Side-chain swaps in a nanobody modelled against a DUF551 domain-containing protein

The target was a DUF551 domain-containing protein, represented by this sequence: MSGWIKVSGTEDVPIGEWLVIMANGKKGFCEVNKTRNGTIAVINGHFYFDLAPVIAYHALPTYEEEINNG

The starting nanobody, numbered sequentially along its chain, was: QVQLQESGGGLVQPGGSLRLSCAASGFTLSDYLAGWFRQAPGKEREFVAASLQPFDITNYADSVKGRFTISTDNAKNTVYLQMNSLNSGDTAVYYCAAALRVRAAVYRPENYDYWGQGTQVTVSS

Predicted complex (target, then binder):
């Protein structure tokens, strides 16, 4: 309903670009990509290995149709 | 017309503080991704901080984390960069930027559509 989708960890975030909430309460910008060695998540420019797990993700906002800077 | 204008730069001693301002016109800054970048002589433009206010999300470069704070004043249509514990490595021209379409790689300058003209920050003894 709010647009946030709960997950049980970073590995459950789909391939794509997302806003995320981590278990320590921090939020970030997340990229999930397929690589030759599997799926890799980067949150705020850092590999997810040393970060608190993701507990929710949200689509990136799109503004172009509502705002049209003018 | 969309415009961004930075102010607040200057000369400051090591360990000092400075607050940069970026006033926006032609759009409501709080609806968009706002960012701060910097460029020292002979270096590429480097990410400093970004804010996506509707979601209360910020991101900081590791070199400034804990020392710099990005914030906004919606009444003034202005984004700020509070810089504390400054050192000589912070000497640079600081740029404000805004993105119409948010991409997750907020640290990449090519993902921002509008740029201010820059304000010089110099940290010297």
């Amino acid at each position: 309903m709010s647009g946030w989708i709960k997950v049980s960890g970073t590995e459950d975030v789909p391939i794509g670009e997302w806003l995320v909430i981590m278990a320590n309460g921090k939020k970030g910008f997340c990229e999930v990509n397929k690589t030759r060695n599997g799926t890799i998540a980067v949150i705020n420019g850092h590999f997810y290995f040393d970060l608190a797990p993701v507990i929710a993700y949200h689509a990136l906002p799109t503004y172009e149709e509502e705002i049209n800077n003018g | 017309q969309v415009q961004l204008q930075e102010s607040g730069g200057g000369l400051v001693q090591p360990g000092g503080s400075l607050r940069l301002s970026c006033a926006a016109s032609g759009f409501t800054l709080s609806d968009y991704l706002a960012g701060w970048f910097r460029q020292a002589p002979g270096k590429e433009r480097e990410f400093v901080a970004a804010s996506l206010q509707p979601f209360d999300i910020t991101n900081y470069a590791d070199s400034v984390k804990g020392r710099f704070t990005i914030s906004t004043d919606n009444a003034k249509n202005t984004v700020y960069l509070q810089m504390n514990s400054l050192n000589s490595g912070d000497t640079a021209v600081y740029y404000c930027a805004a993105a119409l379409r948010v991409r997750a790689a907020v640290y990449r300058p090519e993902n921002y559509d509008y740029w201010g003209q820059g304000t010089q920050v110099t940290v010297s003894s």

Every structure and every statement about binding here comes from computational prediction, not from measurement.

The first candidate, Y32V in CDR1, was computed to be favorable and became the reference. The tyrosine had rested against target Tyr63 and Ile67, whereas valine reached only Tyr63. However, binder Leu100 and Val102 in CDR3 gained main-chain hydrogen bonds to target Tyr63 and Pro61, respectively. Removing the ring may have let CDR3 settle closer to the target backbone.

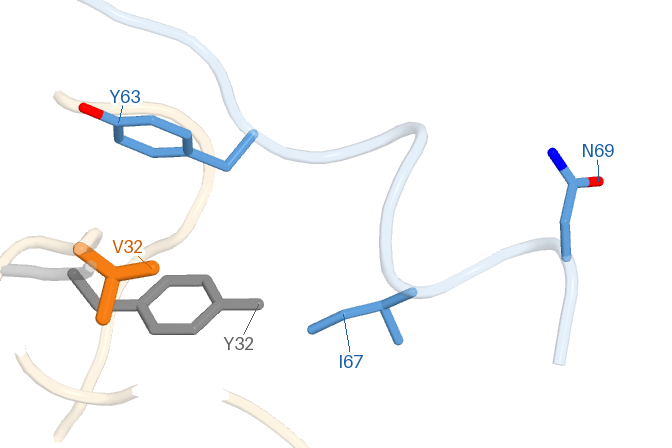
Y32V beside target Tyr63, Ile67 and Asn69, with the old side chain in gray, the new one in orange and target residues in blue. Only one of the repeated predictions is pictured each time, with dashes for its possible hydrogen bonds; a bond that most other predictions lack is treated as absent in the text.

With I57S+L100P+R101H+Y107F, predicted affinity was far lower, and no reliable binding pose emerged. In the reference, binder Ile57 in CDR2 covered target Leu19, Lys27, Gly28 and Phe29, a largely nonpolar patch that serine would fill poorly. Proline at 100 lacked a backbone NH, possibly disrupting the main-chain bond to target Tyr63. Phenylalanine at 107 could not hydrogen-bond to target Glu31, and the fourth swap replaced an arginine lying against target Thr62. Any of these could have contributed.

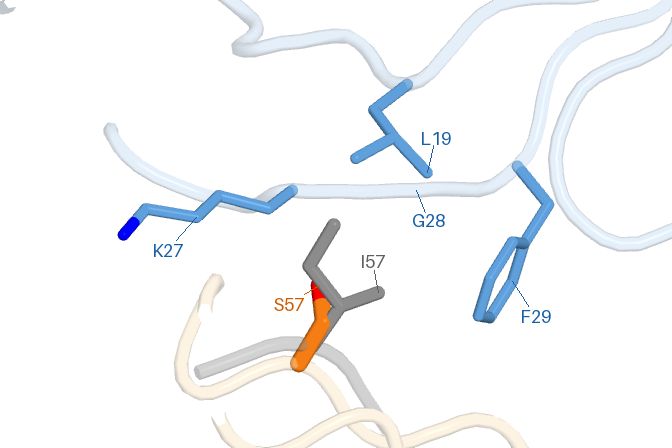
I57S laid onto the reference pose, with target Leu19, Lys27, Gly28 and Phe29.

The modelled interface improved with A34I+F55H+I57V, which was carried forward. In CDR2, Val57 retained the isoleucine's contacts. His55 kept the phenylalanine's contacts with target Leu19 and His58 and its hydrogen bond to the Lys27 backbone, but gave up Trp4 and Pro61. Binder residue 34 had no consistent contact in either form. Elsewhere, binder Thr28 and Thr58 gained backbone hydrogen bonds with target Tyr63 and Asn44, and binder Asp31 reached target Pro61, while binder Tyr107 lost its bond to target Glu31. Smaller CDR2 side chains perhaps allowed closer seating, though this candidate did not separate the swaps.

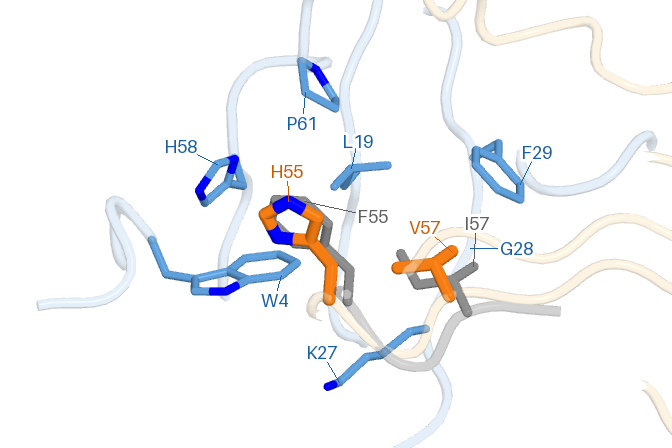
F55H and I57V among target Trp4, Leu19, Lys27, Gly28, Phe29, His58 and Pro61.

D31N+L52R+L100M+V102Y was strongly disfavored by the calculation, which could not place the nanobody with confidence. Binder Leu52 had sat among target Leu19, Phe29 and Pro61, where arginine would bring a charge into nonpolar surroundings. Tyrosine was also much bulkier than the valine at 102, which lay against target Leu60 and Pro61. The swaps at 31 and 100, beside target Pro61 and Tyr63, were chemically milder, but no single cause could be assigned.

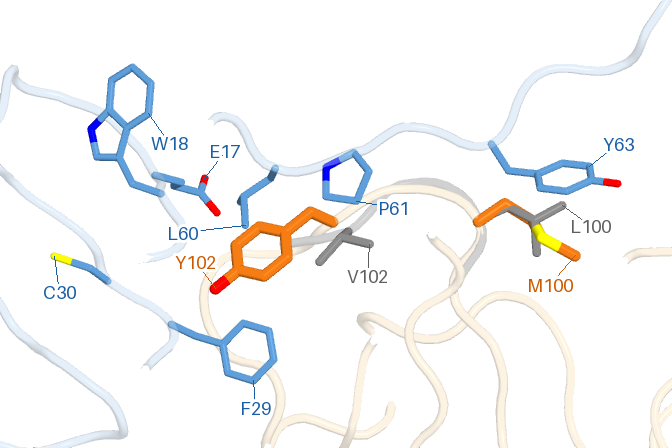
L100M and V102Y laid onto the reference pose, near target Glu17, Phe29, Leu60, Pro61 and Tyr63.

Predicted affinity was higher for D31K+V32G+P54S+V106T, and it became the new reference. Where binder Asp31 had touched target Pro61, lysine extended along the helical residues Tyr63, Glu66 and Ile67. Its long aliphatic stem and positive charge plausibly suited this partly nonpolar, partly acidic surface. Binder Gly32 only grazed target Tyr63, Ser54 came just within reach of target Glu66, and Thr106 kept the valine's contact with target Phe29. Binder Asp56 also gained a salt bridge to target Lys27, and His55 reached target Pro61, although the main-chain bond from binder Val102 to that proline was lost. The gain could be credited only to the group.

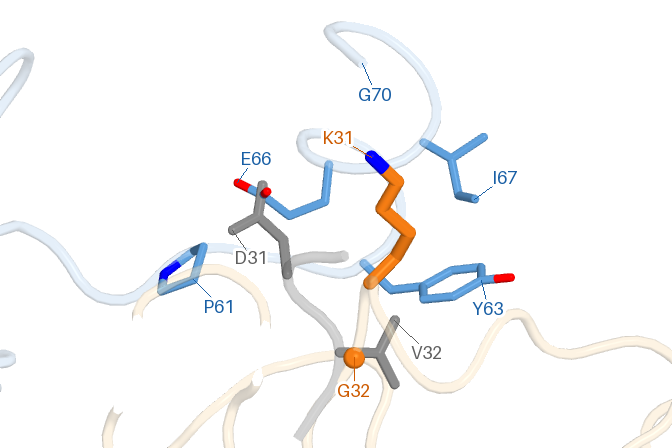
D31K and V32G beside target Pro61, Tyr63, Glu66, Ile67 and Gly70.

The modelled interface deteriorated sharply with T28P+V57P+V102I+R103D, leaving no dependable pose. Binder Arg103 had formed a salt bridge with target Glu17, so aspartate would be expected to turn attraction into repulsion. The prolines might have distorted the backbone where binder Thr28 met target Tyr63 and where Val57 covered the Leu19 patch, and isoleucine at 102 added bulk against target Phe29, Leu60 and Pro61. These effects could not be disentangled.

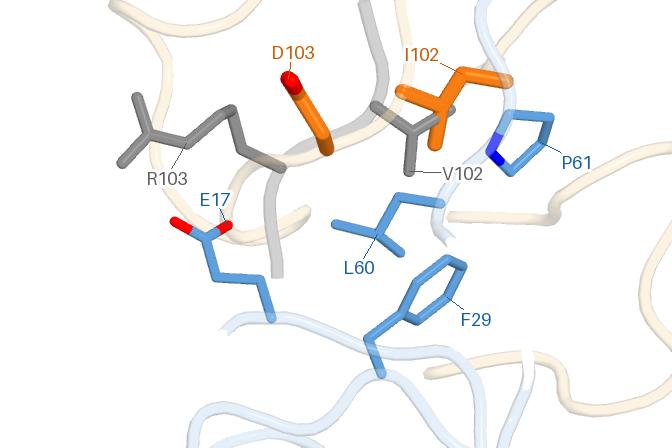
V102I and R103D laid onto the reference pose, with target Glu17, Phe29, Leu60 and Pro61.

V57I alone was computed to be unfavorable. Isoleucine touched the same target residues as valine, namely Leu19, Lys27, Gly28 and Phe29, so the contacts did not explain the loss. A snug site with little room for an extra carbon was a reasonable inference, and the result suggested that I57V had contributed to the earlier gain.

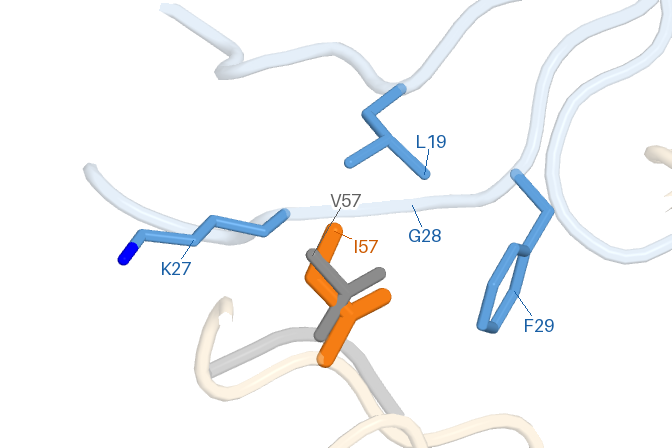
V57I against target Leu19, Lys27, Gly28 and Phe29.

Y107D in CDR3 left predicted affinity essentially unchanged and was not adopted. In this reference the tyrosine merely brushed target Gly45, and aspartate made no consistent contact. The position appeared peripheral enough to accept a very different side chain.

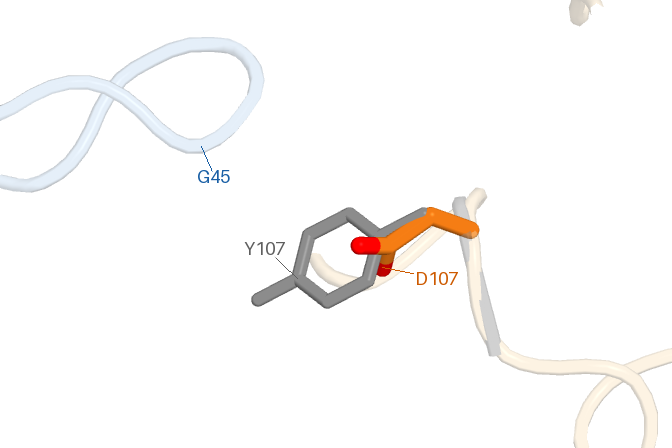
Y107D near target Gly45.

The calculation disfavored N59P in CDR2. Proline preserved the asparagine's contacts with target Phe29 and Asn44, but the neighboring binder Thr58 lost its backbone hydrogen bond to Asn44, and binder Val102 left target Pro61. New contacts from binder Ala104 and Tyr107 did not compensate. The rigid ring probably altered the local main chain.

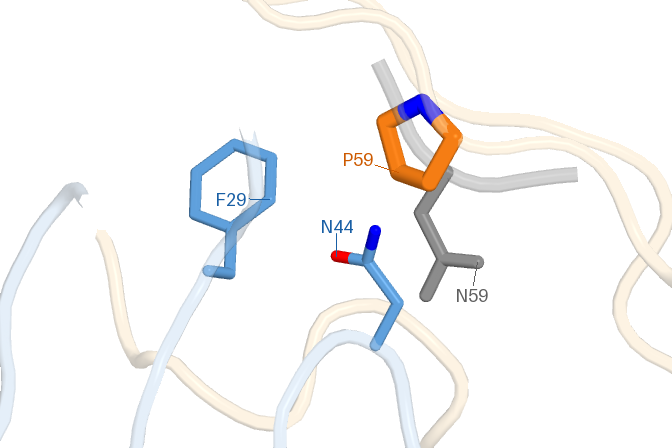
N59P beside target Phe29 and Asn44.

For K31T+V57I+L100K, predicted affinity was lower. Binder Lys100 kept the leucine's interactions with target Tyr63 and added a salt bridge to Glu64. The shorter Thr31, however, no longer reached target Ile67, and the salt bridge between binder Asp56 and target Lys27 disappeared. Because V57I was unfavorable by itself, the value of the new charge pair remained unknown.

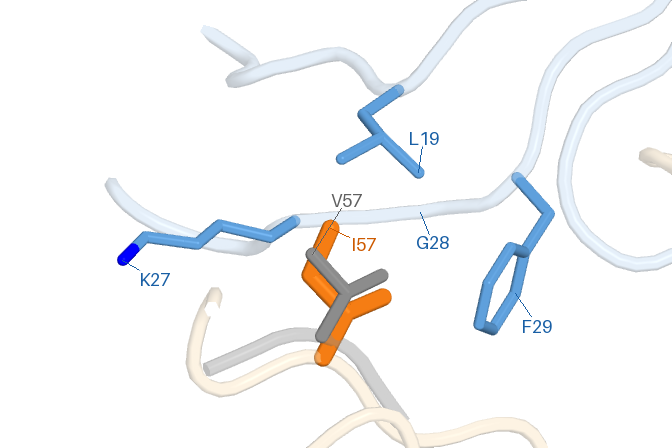
V57I from this combination, with target Leu19, Lys27, Gly28 and Phe29.

V57Q was computed to be highly unfavorable, and no credible pose was found. Valine had lain against target Leu19, Phe29 and the residues just preceding it. Glutamine was both longer and polar, and probably could neither fit there nor satisfy its amide. As a single swap, it showed how heavily the modelled complex depended on this position.

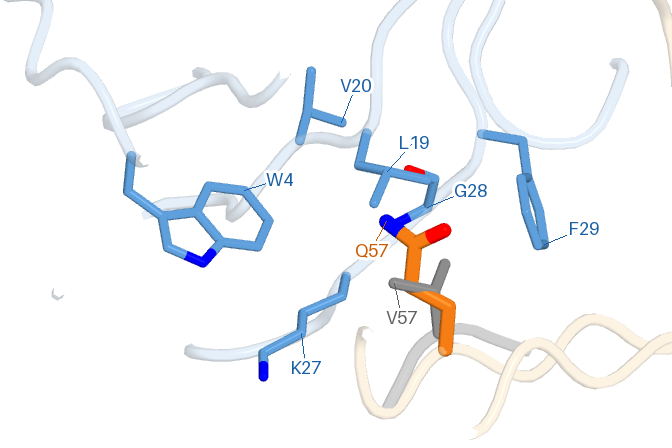
V57Q laid onto the reference pose, among target Trp4, Leu19, Val20, Lys27, Gly28 and Phe29.

With L52F in CDR2, the modelled interface deteriorated greatly. Leucine had bridged target Leu19, Phe29 and Pro61; phenylalanine lost Leu19 and reached Glu66 instead. Binder His55 also lost contact with target Pro61, although binder Ser54 gained a hydrogen bond to target Glu66. Hydrophobicity alone seemed insufficient, with the flat ring fitting this hollow less well than a branched chain.

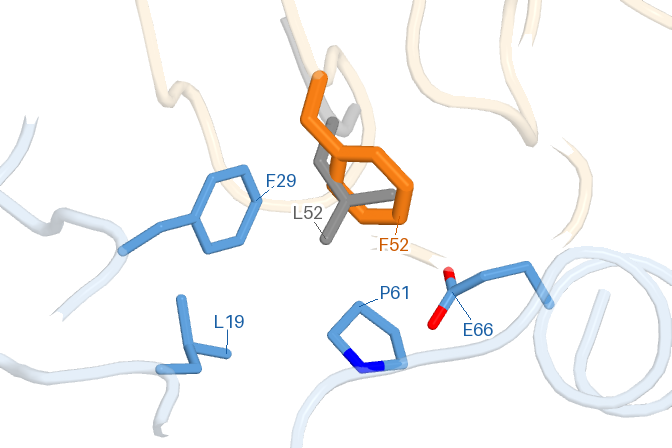
L52F with target Leu19, Phe29, Pro61 and Glu66.

T28I in CDR1 was computed to be about neutral, so the reference stood. Both residues lay against target Tyr63 and shared a backbone hydrogen bond with it, suggesting that the threonine hydroxyl was dispensable.

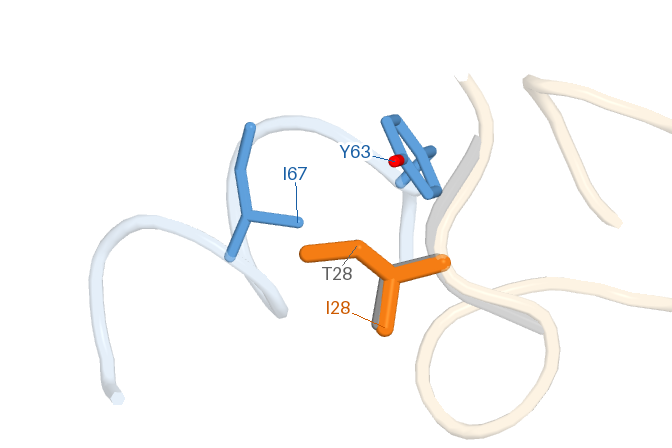
T28I beside target Tyr63 and Ile67.

H55Y+V57I+L100V+T106V was disfavored by the calculation. Binder Tyr55 kept the histidine's contacts and added a hydrogen bond to target Glu66, while the other three swaps preserved their partners. Binder Val102 regained its main-chain bond to target Pro61, but Thr58 lost its bond to target Asn44, and Ala104 exchanged target Cys30 for Phe29. The added bonds did not yield a better candidate, and V57I may have accounted for the decline.

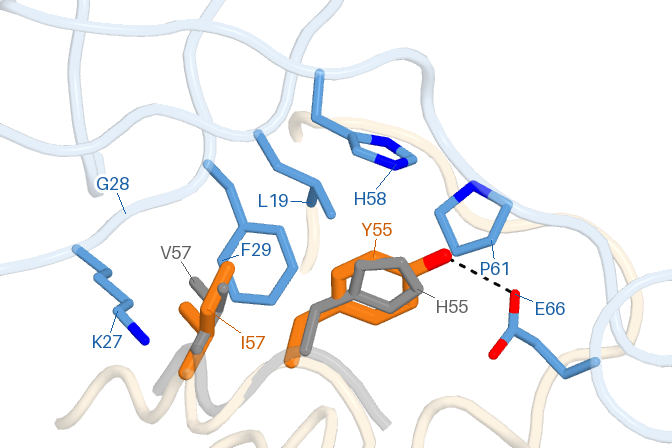
H55Y and V57I near target Leu19, Lys27, Phe29, His58, Pro61 and Glu66.

Predicted affinity hardly moved with V102A in CDR3, and valine was retained. Alanine kept target Leu60 and gave up packing against Phe29 and Pro61, but restored the main-chain hydrogen bond to Pro61. The two effects may have roughly cancelled.

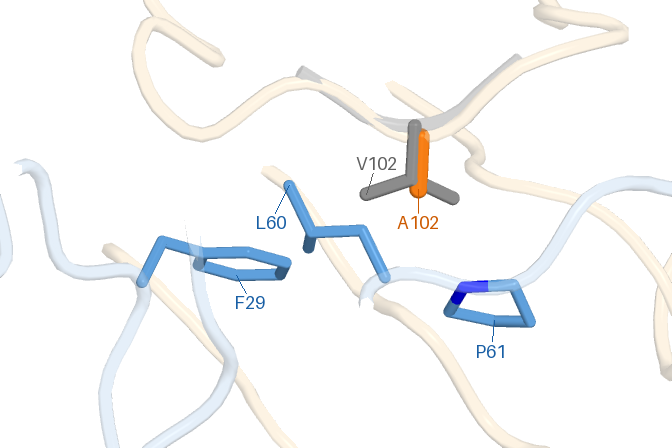
V102A with target Phe29, Leu60 and Pro61.

The combination H55F+V57I+L100V+T106V was computed to be unfavorable. Binder Phe55 added target Trp4 to the histidine's contacts, and the other swapped positions kept their partners. As in the tyrosine version, binder Thr58 lost its bond to target Asn44, and here the salt bridge from binder Asp56 to target Lys27 went as well. Neither larger ring overcame the shared background containing V57I, and neither was tested alone.

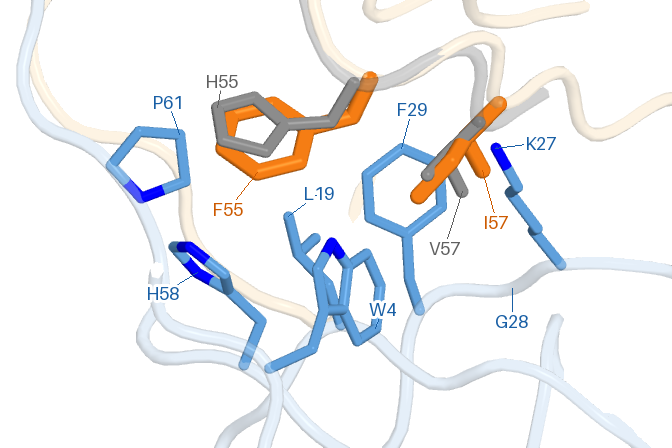
H55F and V57I near target Trp4, Leu19, Lys27, Phe29, His58 and Pro61.

G32K in CDR1 gave lower predicted affinity. Like glycine, lysine scarcely touched target Tyr63, but binder Phe27 and Thr28 lost their hold on that residue, including the backbone hydrogen bond. A long side chain at 32 seemed to displace the neighboring loop, consistent with the earlier benefit of Y32V.

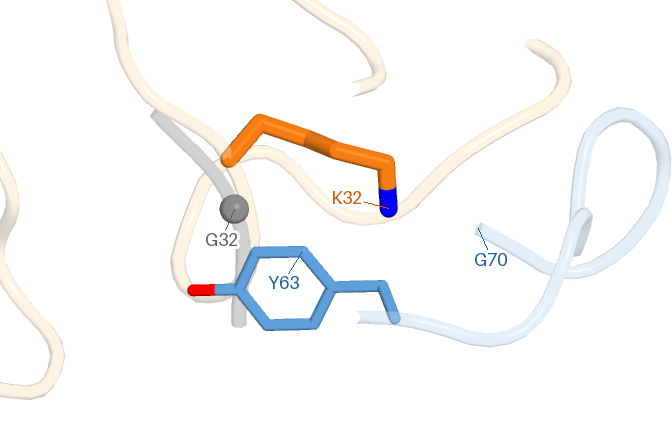
G32K near target Tyr63 and Gly70.

The calculation strongly disfavored K31D+G32Y+V57I, which restored three starting residues. Binder Asp31 lost the lysine's packing along the target helix and placed a negative charge near target Glu66. Binder Tyr32 contacted target Tyr63, but Phe27 and Thr28 of the binder again lost it. The decline exceeded that of V57I alone, suggesting a further cost from the CDR1 pair, through repulsion, crowding or both.

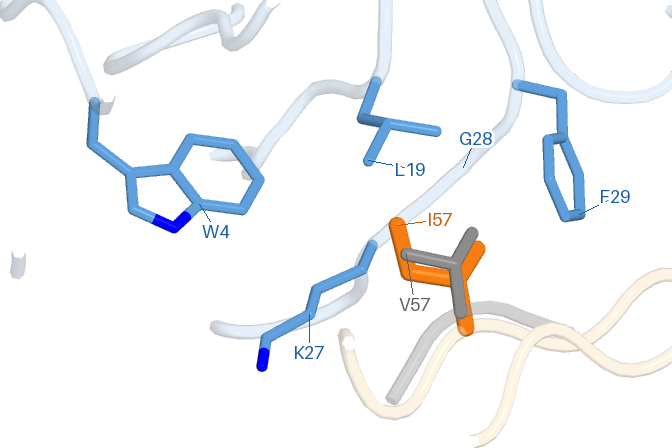
V57I from this combination, with target Trp4, Leu19, Lys27, Gly28 and Phe29.

The best design overall was therefore the fifth candidate, which carried D31K+V32G+P54S+V106T on top of Y32V and A34I+F55H+I57V. Its interface was modelled with confidence, and its predicted affinity was far higher than that of the starting nanobody.

Its sequence was: QVQLQESGGGLVQPGGSLRLSCAASGFTLSKGLIGWFRQAPGKEREFVAASLQSHDVTNYADSVKGRFTISTDNAKNTVYLQMNSLNSGDTAVYYCAAALRVRAATYRPENYDYWGQGTQVTVSS

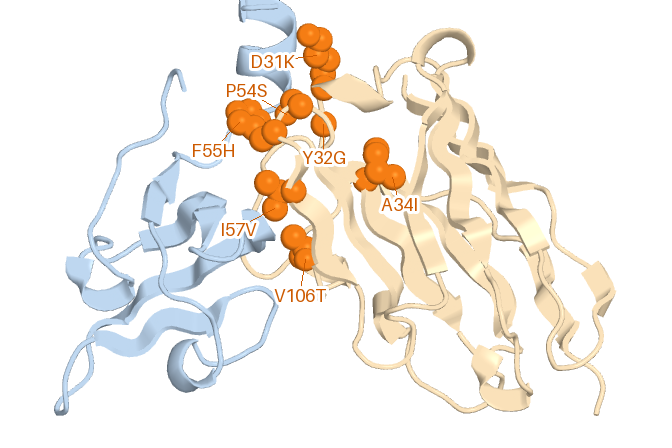
The final complex, with the target in pale blue, the binder in pale orange and side chains differing from the start as orange spheres.

Taken together, the predictions favored compact aliphatic side chains on the target surface formed by Leu19, Phe29 and Pro61, with leucine at binder position 52 and valine at 57. Along the target helix, they favored a small residue at binder position 32, apparently leaving Phe27 and Thr28 free to engage target Tyr63, and the best design placed binder Lys31 beside target Glu66. That design also paired binder Arg103 with target Glu17 and binder Asp56 with target Lys27, set binder His55 against target His58, and used backbone hydrogen bonds at binder positions 28, 55, 58, 100 and 104, although these features were not individually shown to be necessary. Binder positions 28, 102 and 107 tolerated the single swaps tried there. The calculations argued against phenylalanine at 52, a larger or polar residue at 57, proline at 59, bulk at 32 and, less directly, acidic side chains facing target Glu17 or Glu66.